# Mutating an antibody Fv against a Bacillus DUF3221 protein

The target was a DUF3221 domain-containing protein from Bacillus.

Target sequence: MKDSYNQNKTTAPFSKKGILLCKEETSLLLINNKTPLKSDDSLNTHLLIDKYKDDLIIIDLTKVDSKELSQGQTIEIWFDELQESFPPKATVEKYKIIMDKNK

Starting Fv, numbered sequentially along each chain: VH: EVKLLESGGGLVKPGGSLKLSCTASGIDKEDYYESWVRQIPEKRLEWVASILLGERILYPDSVAGRFTISRDNVRNILYLQMSSLRSEDTALYYCARQYSKLYWGQGTLVTVSS VL: DIVMTQAAFSNPVTLGTSASISCRSTKSVLGSDGNNQLYWYLQKPGQSPQLLIYQGSNRASGVPNRFSSSGSGTDFTLRISRVEAEDVGVYYCAQKKNGYTTFGGGTKLEIK

In silico complex, binder last:
């Protein structure tokens, strides 16, 4: 990975698992083992943030091919960069879709 | 209600070690952002360690290799292990932990003196 | 390393008037998403710091709208309209680009 910020050259991959919430202008990861309700599909980003507060991460998918991602998937994301917003915003370097065989 | 309490400060000789703890009441999960920040009275704030999203650990050069941030996830306690202490490490040490709001403790005083 | 610079004192202000506090960084604090990673804190006498502004211009929960922050890249200003007695304290700017935090030296706001 090329260091574009003049940081040290050693990075460790960091990951978080959660349920993807797709909205028109942004994507969110619902963490802490929370499961969204069907009624949440009608909520915009602002209302989801107000509802879930500290159980959300904003995820930036600009560095990955996000075409196979869809609402409600359980995914794991890997990130190096994190912006200390409320909710936090992570720049996704890699992701994995997690399949639940017993559903 | 979230309340943070730092402990483990005290007087220590140069070259010594000390372990600070930050306990939280009213919280049963990992913070978004967990940090230790220190302040010499009437002087600037100085960040000394962070854990971000329970995963990303960061230190400034001033303490790297001497300080270690860690957590006990079962008891929800944030630690700062300090070693090779110097007189310039004398300060009030705050923990700061963030959920829906950013919370700061009242600080624990570390004095490094002969 | 990004150094944050503030003047140690603002001019004393009359209650009800406006104050401005400047902060300058040696390098851009713009994050990869286009948001400035700039934060403002207030430390009232005898208290722990409290967050006022995050990511350039966003007010933290519970912060009145008479607090605002503007600026770009390396130069930022916190403005306080209609200064009140409880606004007395030391104001710190900080950057958190890539999680590495550096604070300014603080600017003390005093009432005439």
């Amino acid at each position: 990975m090329k260091d574009s910020y003049n940081q040290n050259k050693t990075t460790a991959p960091f990951s978080k698992k959660g349920i993807l919430l797709c909205k028109e202008e942004t994507s969110l990861l619902l963490i802490n083992n929370k499961t969204p309700l069907k009624s949440d599909d009608s909520l915009n980003t602002h209302l989801l943030i107000d509802k879930y507060k500290d159980d959300l991460i904003i995820i930036d998918l600009t560095k990955v091919d996000s075409k196979e991602l869809s609402q409600g998937q359980t995914i794991e994301i890997w990130f190096d960069e994190l912006q200390e917003s409320f909710p936090p915003k992570a720049t996704v370097e890699k992701y994995k879709i997690i399949m639940d065989k017993n559903k | 209600e979230v309340k943070l309490l730092e402990s483990g400060g005290g007087l220590v000789k140069p070259g010594g070690s000390l372990k600070l703890s930050c306990t939280a009441s009213g919280i049963d999960k990992e913070d978004y952002y967990e940090s230790w920040v220190r302040q010499i009275p009437e002087k600037r704030l100085e960040w000394v360690a962070s854990i971000l999203l329970g995963e990303r650990i960061l230190y400034p050069d001033s303490v790297a290799g001497r300080f270690t941030i860690s957590r006990d996830n079962v008891r929800n306690i944030l630690y700062l292990q300090m070693s090779s202490l110097r007189s310039e490490d004398t300060a009030l040490y705050y923990c700061a932990r963030q959920y829906s709001k950013l919370y700061w403790g009242q600080g624990t005083l570390v004095t490094v003196s002969s | 390393d990004i150094v944050m610079t503030q003047a140690a004192f603002s001019n004393p202000v009359t209650l009800g008037t406006s104050a401005s506090i400047s902060c300058r960084s040696t390098k851009s604090v713009l994050g990869s998403d286009g948001n400035n990673q700039l934060y403002w804190y207030l430390q009232k006498p005898g208290q722990s710091p409290q967050l006022l502004i995050y990511q350039g211009s966003n007010r933290a929960s519970g912060v009145p709208n008479r607090f605002s922050s503007s600026g770009s890249g390396t130069d930022f200003t916190l403005r306080i309209s209609r200064v009140e007695a409880e606004d007395v304290g030391v104001y710190y700017c900080a950057q958190k680009k890539n999680g590495y935090t550096t604070f300014g030296g603080g600017t003390k706001l005093e009432i005439k």

All structures and outcomes here came from computational predictions, not measurements.

## Heavy p.Leu52Ile

The first mutation replaced heavy Leu52, a CDR-H2 residue resting against target Leu82, with its isomer isoleucine. It was predicted to stabilize the complex, and this variant became the baseline.

Ile52 kept the Leu82 contact and also reached target Phe14, while nearby hydrogen bonds rearranged. Branching closer to the backbone probably suited the shape of this hydrophobic patch.

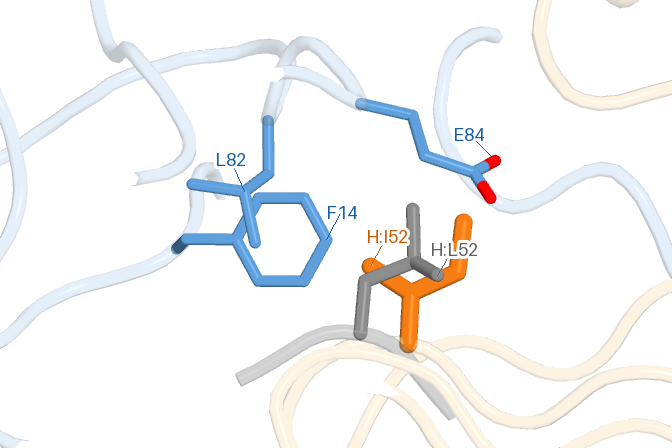
Heavy p.Leu52Ile, with the old side chain in gray, the new one in orange, and target Phe14, Leu82 and Glu84 in blue. These views use one predicted model apiece and draw its polar contacts as dashes; a bond that most other predictions lack is treated as absent in the text.

## Heavy p.Lys29Ser

In CDR-H1, heavy Lys29 lay against target Asp54 and formed a salt bridge with Asp55, though it also sat near the target's positive Lys34. Serine was predicted to impair binding, so lysine stayed.

Ser29 made no lasting contact, and heavy Ile52 lost target Leu82. The salt bridge was apparently worth more than relief from the nearby like charge.

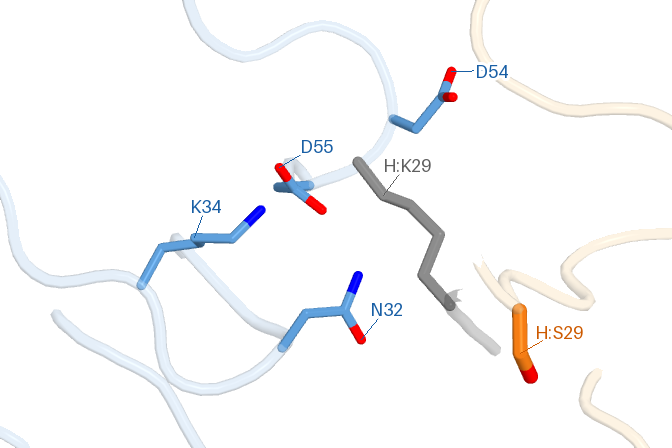
Heavy p.Lys29Ser beside target Asn32, Lys34, Asp54 and Asp55.

## Heavy p.Leu58Pro

Heavy Leu58, in CDR-H2, had no consistent contact with the target. Proline there was predicted to destabilize the complex and was dropped.

Pro58 made no consistent contact either, but the binding pose moved. Heavy Arg56 lost target Phe14 and its hydrogen bond to the Asp80 backbone, and heavy Glu30 lost a salt bridge to target Lys16. Proline's restricted backbone may have disturbed the segment that positioned Arg56.

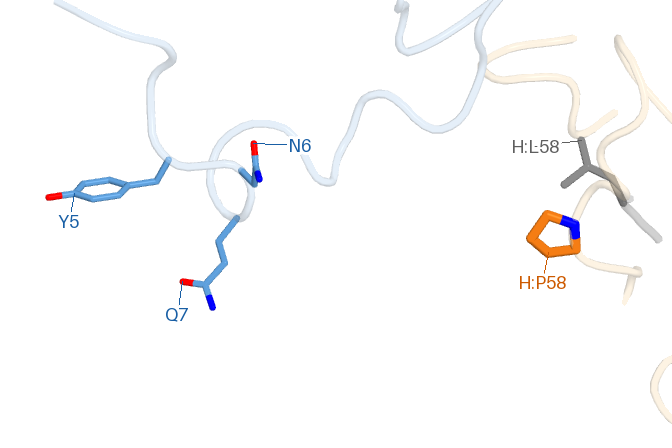
Heavy p.Leu58Pro with target Tyr5, Asn6 and Gln7.

## Heavy p.Lys101Arg

This variant exchanged one positive side chain for another at heavy Lys101, a CDR-H3 residue that only grazed target Phe86. The prediction was impaired binding, and the baseline stood.

Arg101 had the same marginal contact, so the interface offered no clear explanation.

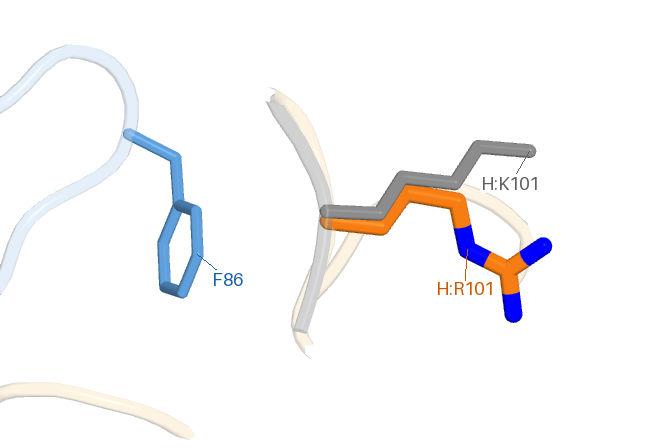
Heavy p.Lys101Arg near target Phe86.

## Heavy p.Gln98Thr + light p.Ala60Phe

Heavy Gln98, in CDR-H3, leaned on target Phe86 and hydrogen-bonded to the Ser85 backbone. Light Ala60, in CDR-L2, had no regular partner. Together, the mutations were predicted to improve binding, and both entered the baseline.

Thr98 gave up the hydrogen bond but stayed against Phe86, which Phe60 now touched too. Elsewhere, light Ser32 and Asn98 gained hydrogen bonds to target Gln83 and Glu81, respectively, and light Asp33 formed a salt bridge with target Lys89. Better enclosure of the Phe86 ring was a plausible reason, though this variant alone could not divide the credit.

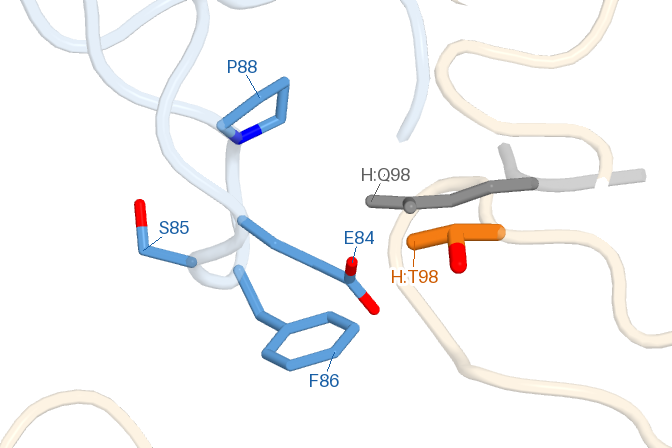
Heavy p.Gln98Thr with target Glu84, Ser85, Phe86 and Pro88.

## Light p.Gly99Phe

Light Gly99, in CDR-L3, made only glancing contact with target Glu81. Phenylalanine was predicted to destabilize the complex severely and was discarded.

The ring reached target Glu81 and Leu82, but heavy Ile52 lost Leu82, and heavy Tyr32 no longer rested against target Asp54. The added bulk may have competed with the heavy chain, or the loop may have needed glycine's flexibility.

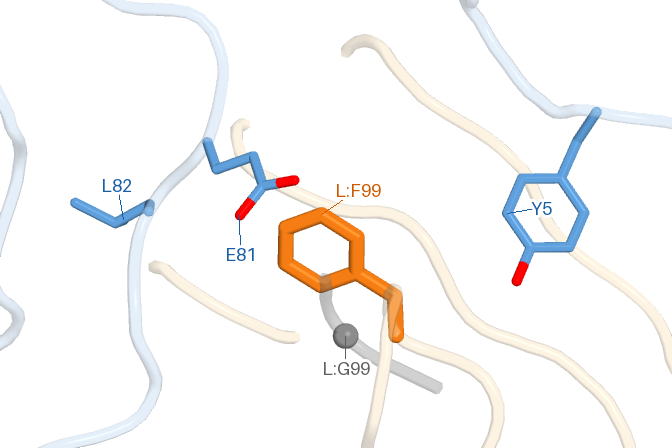
Light p.Gly99Phe with target Tyr5, Glu81 and Leu82.

## Light p.Gln37Thr

Light Gln37, in CDR-L1, brushed target Gln83. Shortening it to threonine left predicted binding essentially unchanged, and glutamine was retained.

Thr37 had no steady partner. Light Ser32 lost its hydrogen bond to target Gln83, while heavy Thr98 gained one to target Glu84. The original light touch probably contributed little.

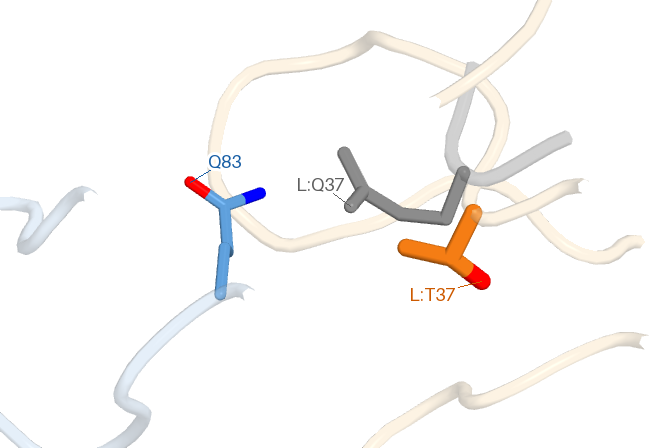
Light p.Gln37Thr near target Gln83.

## Heavy p.Tyr33Leu

Heavy Tyr33, in CDR-H1, lay across target Leu82 and Glu84 and hydrogen-bonded to the backbone from Leu82 through Glu84. With leucine, the complex was predicted to be less stable, so tyrosine remained.

Leu33 touched only Glu84 and made none of those bonds. The site seemed to need both the reach of the ring and its hydroxyl group.

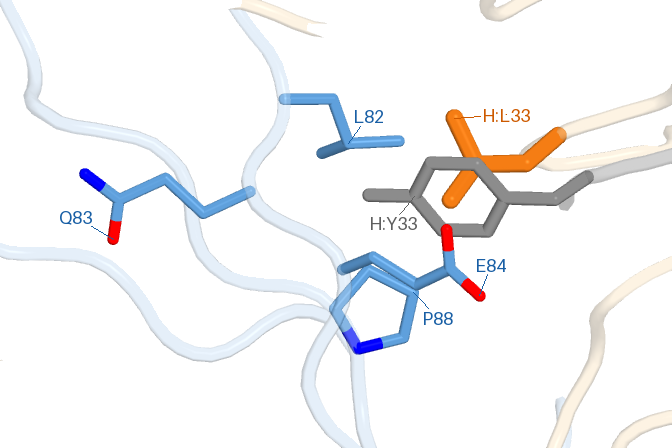
Heavy p.Tyr33Leu with target Leu82, Gln83, Glu84 and Pro88.

## Light p.Asp33Pro

Light Asp33, in CDR-L1, contacted target Gln83 and paired its charge with Lys89. Proline had no appreciable effect on predicted stability and was not adopted.

Pro33 settled against target Asp60 instead. Target Gln83 gained a hydrogen bond from light Asn35 and bonded to the backbone of light Ser32 in place of its side chain. The salt bridge thus looked dispensable, perhaps because the loop compensated.

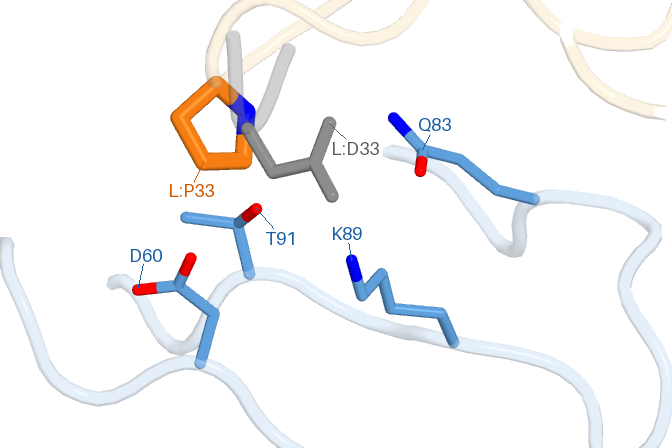
Light p.Asp33Pro with target Asp60, Gln83, Lys89 and Thr91.

## Light p.Asp33Asn + light p.Gln37Leu

This pair neutralized light Asp33, the partner of target Lys89, and put a hydrophobic residue at light Gln37, on the fringe of target Gln83. It was predicted to impair binding, and neither mutation was kept.

Light Asn33 and Asn35 hydrogen-bonded to Gln83, light Ser32 stopped doing so, and Leu37 pressed against it. The salt bridge vanished, but proline had removed that without penalty. A nonpolar leucine beside polar Gln83 may have been the problem, although neither mutation was tested alone.

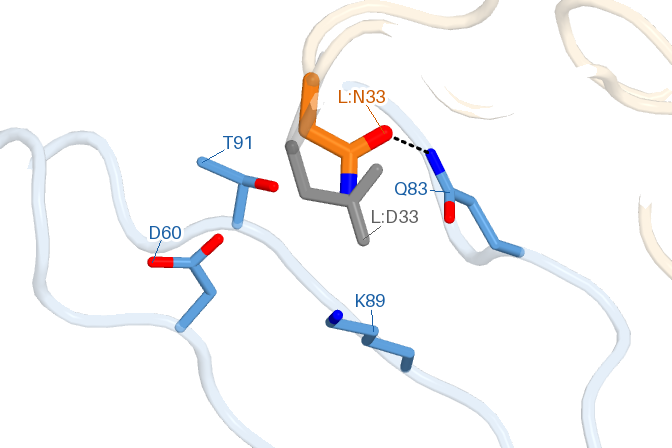
Light p.Asp33Asn with target Asp60, Gln83, Lys89 and Thr91.

## Light p.Tyr54Trp

Light Tyr54, a framework residue, lay against target Ser85 and Phe86. The larger tryptophan was predicted to be roughly neutral, leaving the baseline as it was.

Trp54 covered the same residues, while light Gln37 replaced light Ser32 in hydrogen-bonding to target Gln83. Either aromatic side chain seemed to supply enough surface.

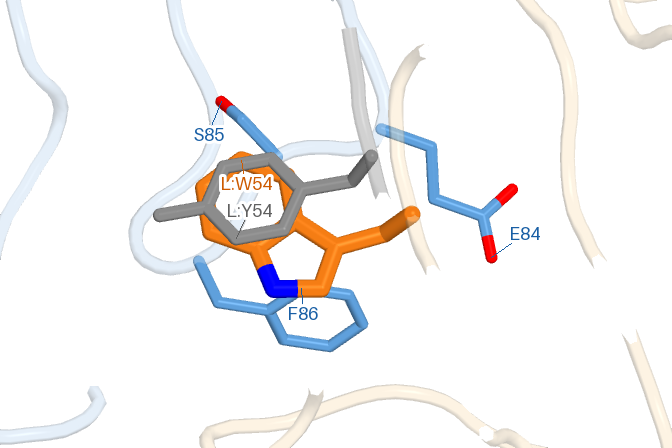
Light p.Tyr54Trp with target Glu84, Ser85 and Phe86.

## Heavy p.Leu53Arg + light p.Tyr39Phe

Heavy Leu53, in CDR-H2, nestled among target Phe14, Phe79 and Leu82. Light Tyr39, in CDR-L1, touched target Glu84 and hydrogen-bonded to its backbone. The double mutation was predicted to impair binding greatly and was rejected.

No reliable arrangement of the complex emerged, so new contacts could not be read. Putting a charge into a hydrophobic patch could have been costly, as could deleting the tyrosine hydroxyl, but their shares remained unknown.

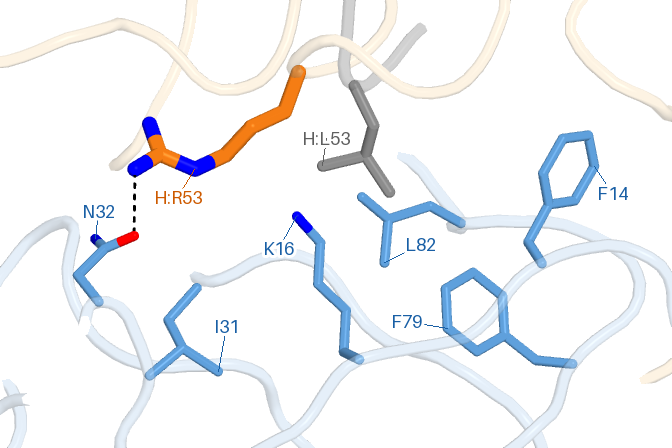
Heavy p.Leu53Arg with target Phe14, Lys16, Ile31, Asn32, Phe79 and Leu82.

## Heavy p.Tyr99Phe + light p.Gly31Asp

Heavy Tyr99, in CDR-H3, rested on target Asp54, whereas light Gly31, in CDR-L1, had no persistent contact. Changing both was predicted to destabilize the complex, and the baseline held.

Phe99 still met Asp54, and Asp31 found no partner. Heavy Tyr32 gained target Leu82 but lost its packing with Asp54 and its bond to the Leu56 backbone, and heavy Ile52 lost target Phe14. The cost may have been indirect and could not be assigned to either mutation.

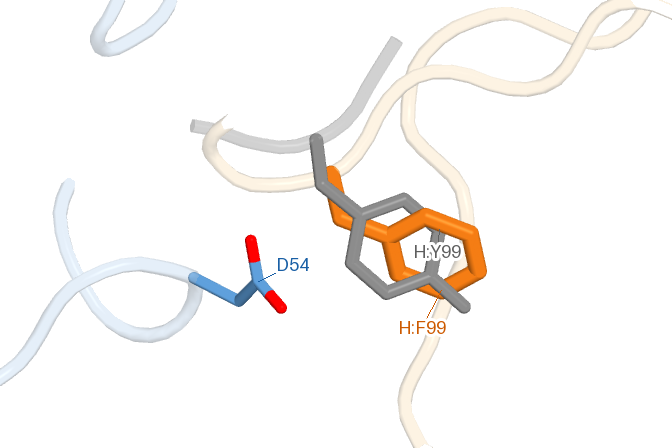
Heavy p.Tyr99Phe beside target Asp54.

## Heavy p.Thr98Gln

Heavy Thr98, which sat against target Phe86, was returned to glutamine while light Phe60 stayed in place. A large loss of stability was predicted, so threonine was kept.

Gln98 still touched Phe86 and recovered its bond to the target Ser85 backbone, but heavy Tyr32 lost its packing with target Asp54. This reversal isolated position 98 and showed that threonine mattered, at least alongside Phe60. A compact fit apparently counted for more than the hydrogen bond.

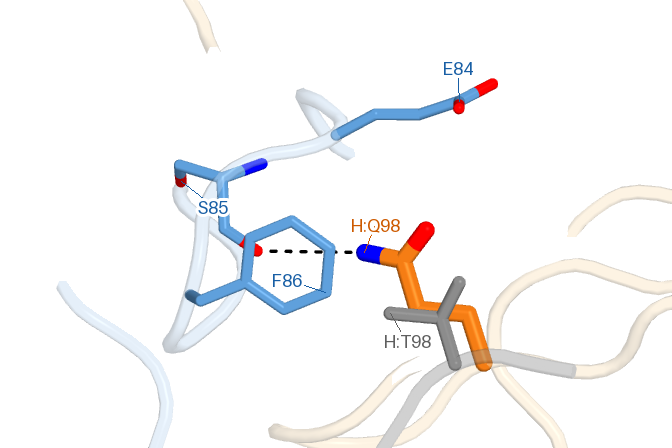
Heavy p.Thr98Gln with target Glu84, Ser85 and Phe86.

## Light p.Asn35Thr

Light Asn35, in CDR-L1, only skimmed target Lys89. Threonine was predicted to improve binding and joined the baseline.

Thr35 hydrogen-bonded to target Gln83, while light Ser32 let go of it. Asn35 had made such a bond in other variants without a net benefit, so threonine's shorter, less flexible side chain may have presented it more favorably.

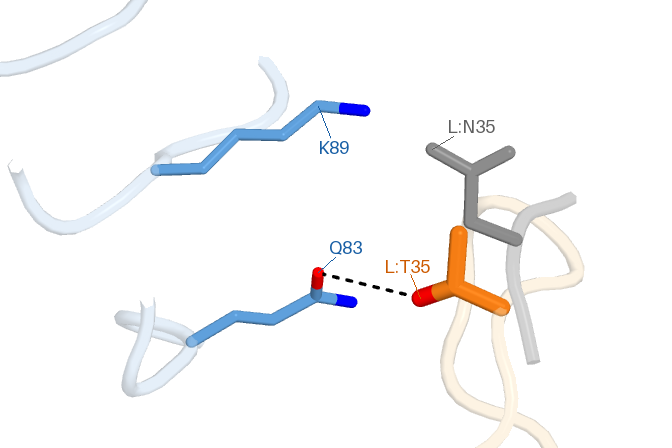
Light p.Asn35Thr with target Gln83 and Lys89.

## Light p.Tyr54Asn

Here light Tyr54, still against target Ser85 and Phe86, became a small, polar asparagine. The mutation was predicted to destabilize the complex and was not carried forward.

Asn54 kept Phe86 but lost Ser85. Since tryptophan had been tolerated, the position probably called for a broad aromatic face.

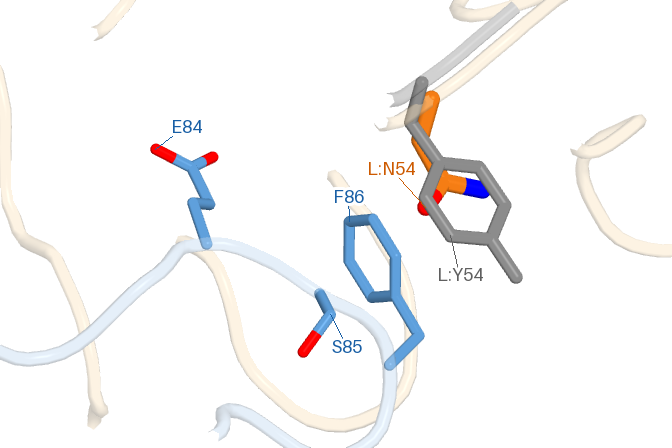
Light p.Tyr54Asn with target Glu84, Ser85 and Phe86.

## The resulting design

The best design combined heavy p.Leu52Ile + heavy p.Gln98Thr + light p.Asn35Thr + light p.Ala60Phe. It was predicted to bind far better than the starting Fv, with moderate confidence in the modelled interface.

Final sequence: VH: EVKLLESGGGLVKPGGSLKLSCTASGIDKEDYYESWVRQIPEKRLEWVASIILGERILYPDSVAGRFTISRDNVRNILYLQMSSLRSEDTALYYCARTYSKLYWGQGTLVTVSS VL: DIVMTQAAFSNPVTLGTSASISCRSTKSVLGSDGTNQLYWYLQKPGQSPQLLIYQGSNRFSGVPNRFSSSGSGTDFTLRISRVEAEDVGVYYCAQKKNGYTTFGGGTKLEIK

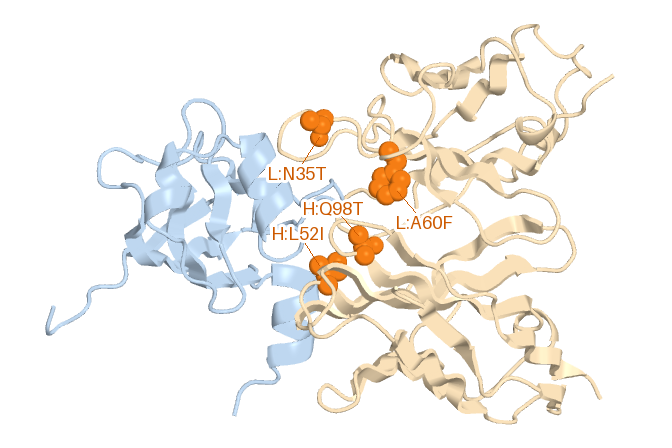
The final complex, with the target in pale blue, the Fv in pale orange and the mutated side chains as orange spheres.

## What this target wanted from a binder

The predictions favored covering two hydrophobic features. The target patch of Phe14, Phe79 and Leu82 suited the aliphatic heavy Ile52 and Leu53. Target Phe86 suited a compact threonine at heavy 98 and an aromatic at light 54, with light Leu51 and Phe60 also lining the site.

Around these, the preferred contacts were polar. Heavy Tyr33 and light Tyr39 bonded to the target backbone around Glu84, light Lys96 paired with that residue's charge, and light Thr35 bonded to target Gln83. Heavy Lys29 complemented the target's acidic Asp54 and Asp55, with heavy Tyr32 holding the neighboring backbone. Light 33 and 37 each tolerated a single substitution, though a different, paired change there was unfavorable.

The predictions argued against trimming heavy Lys29, heavy Tyr33 or light Tyr54, and against proline at heavy 58, glutamine at heavy 98, arginine at heavy 101 or a bulky ring at light 99. They also disfavored pairing phenylalanine at heavy 99 with aspartate at light 31 and, much more strongly, a charge at heavy 53 combined with loss of the light Tyr39 hydroxyl.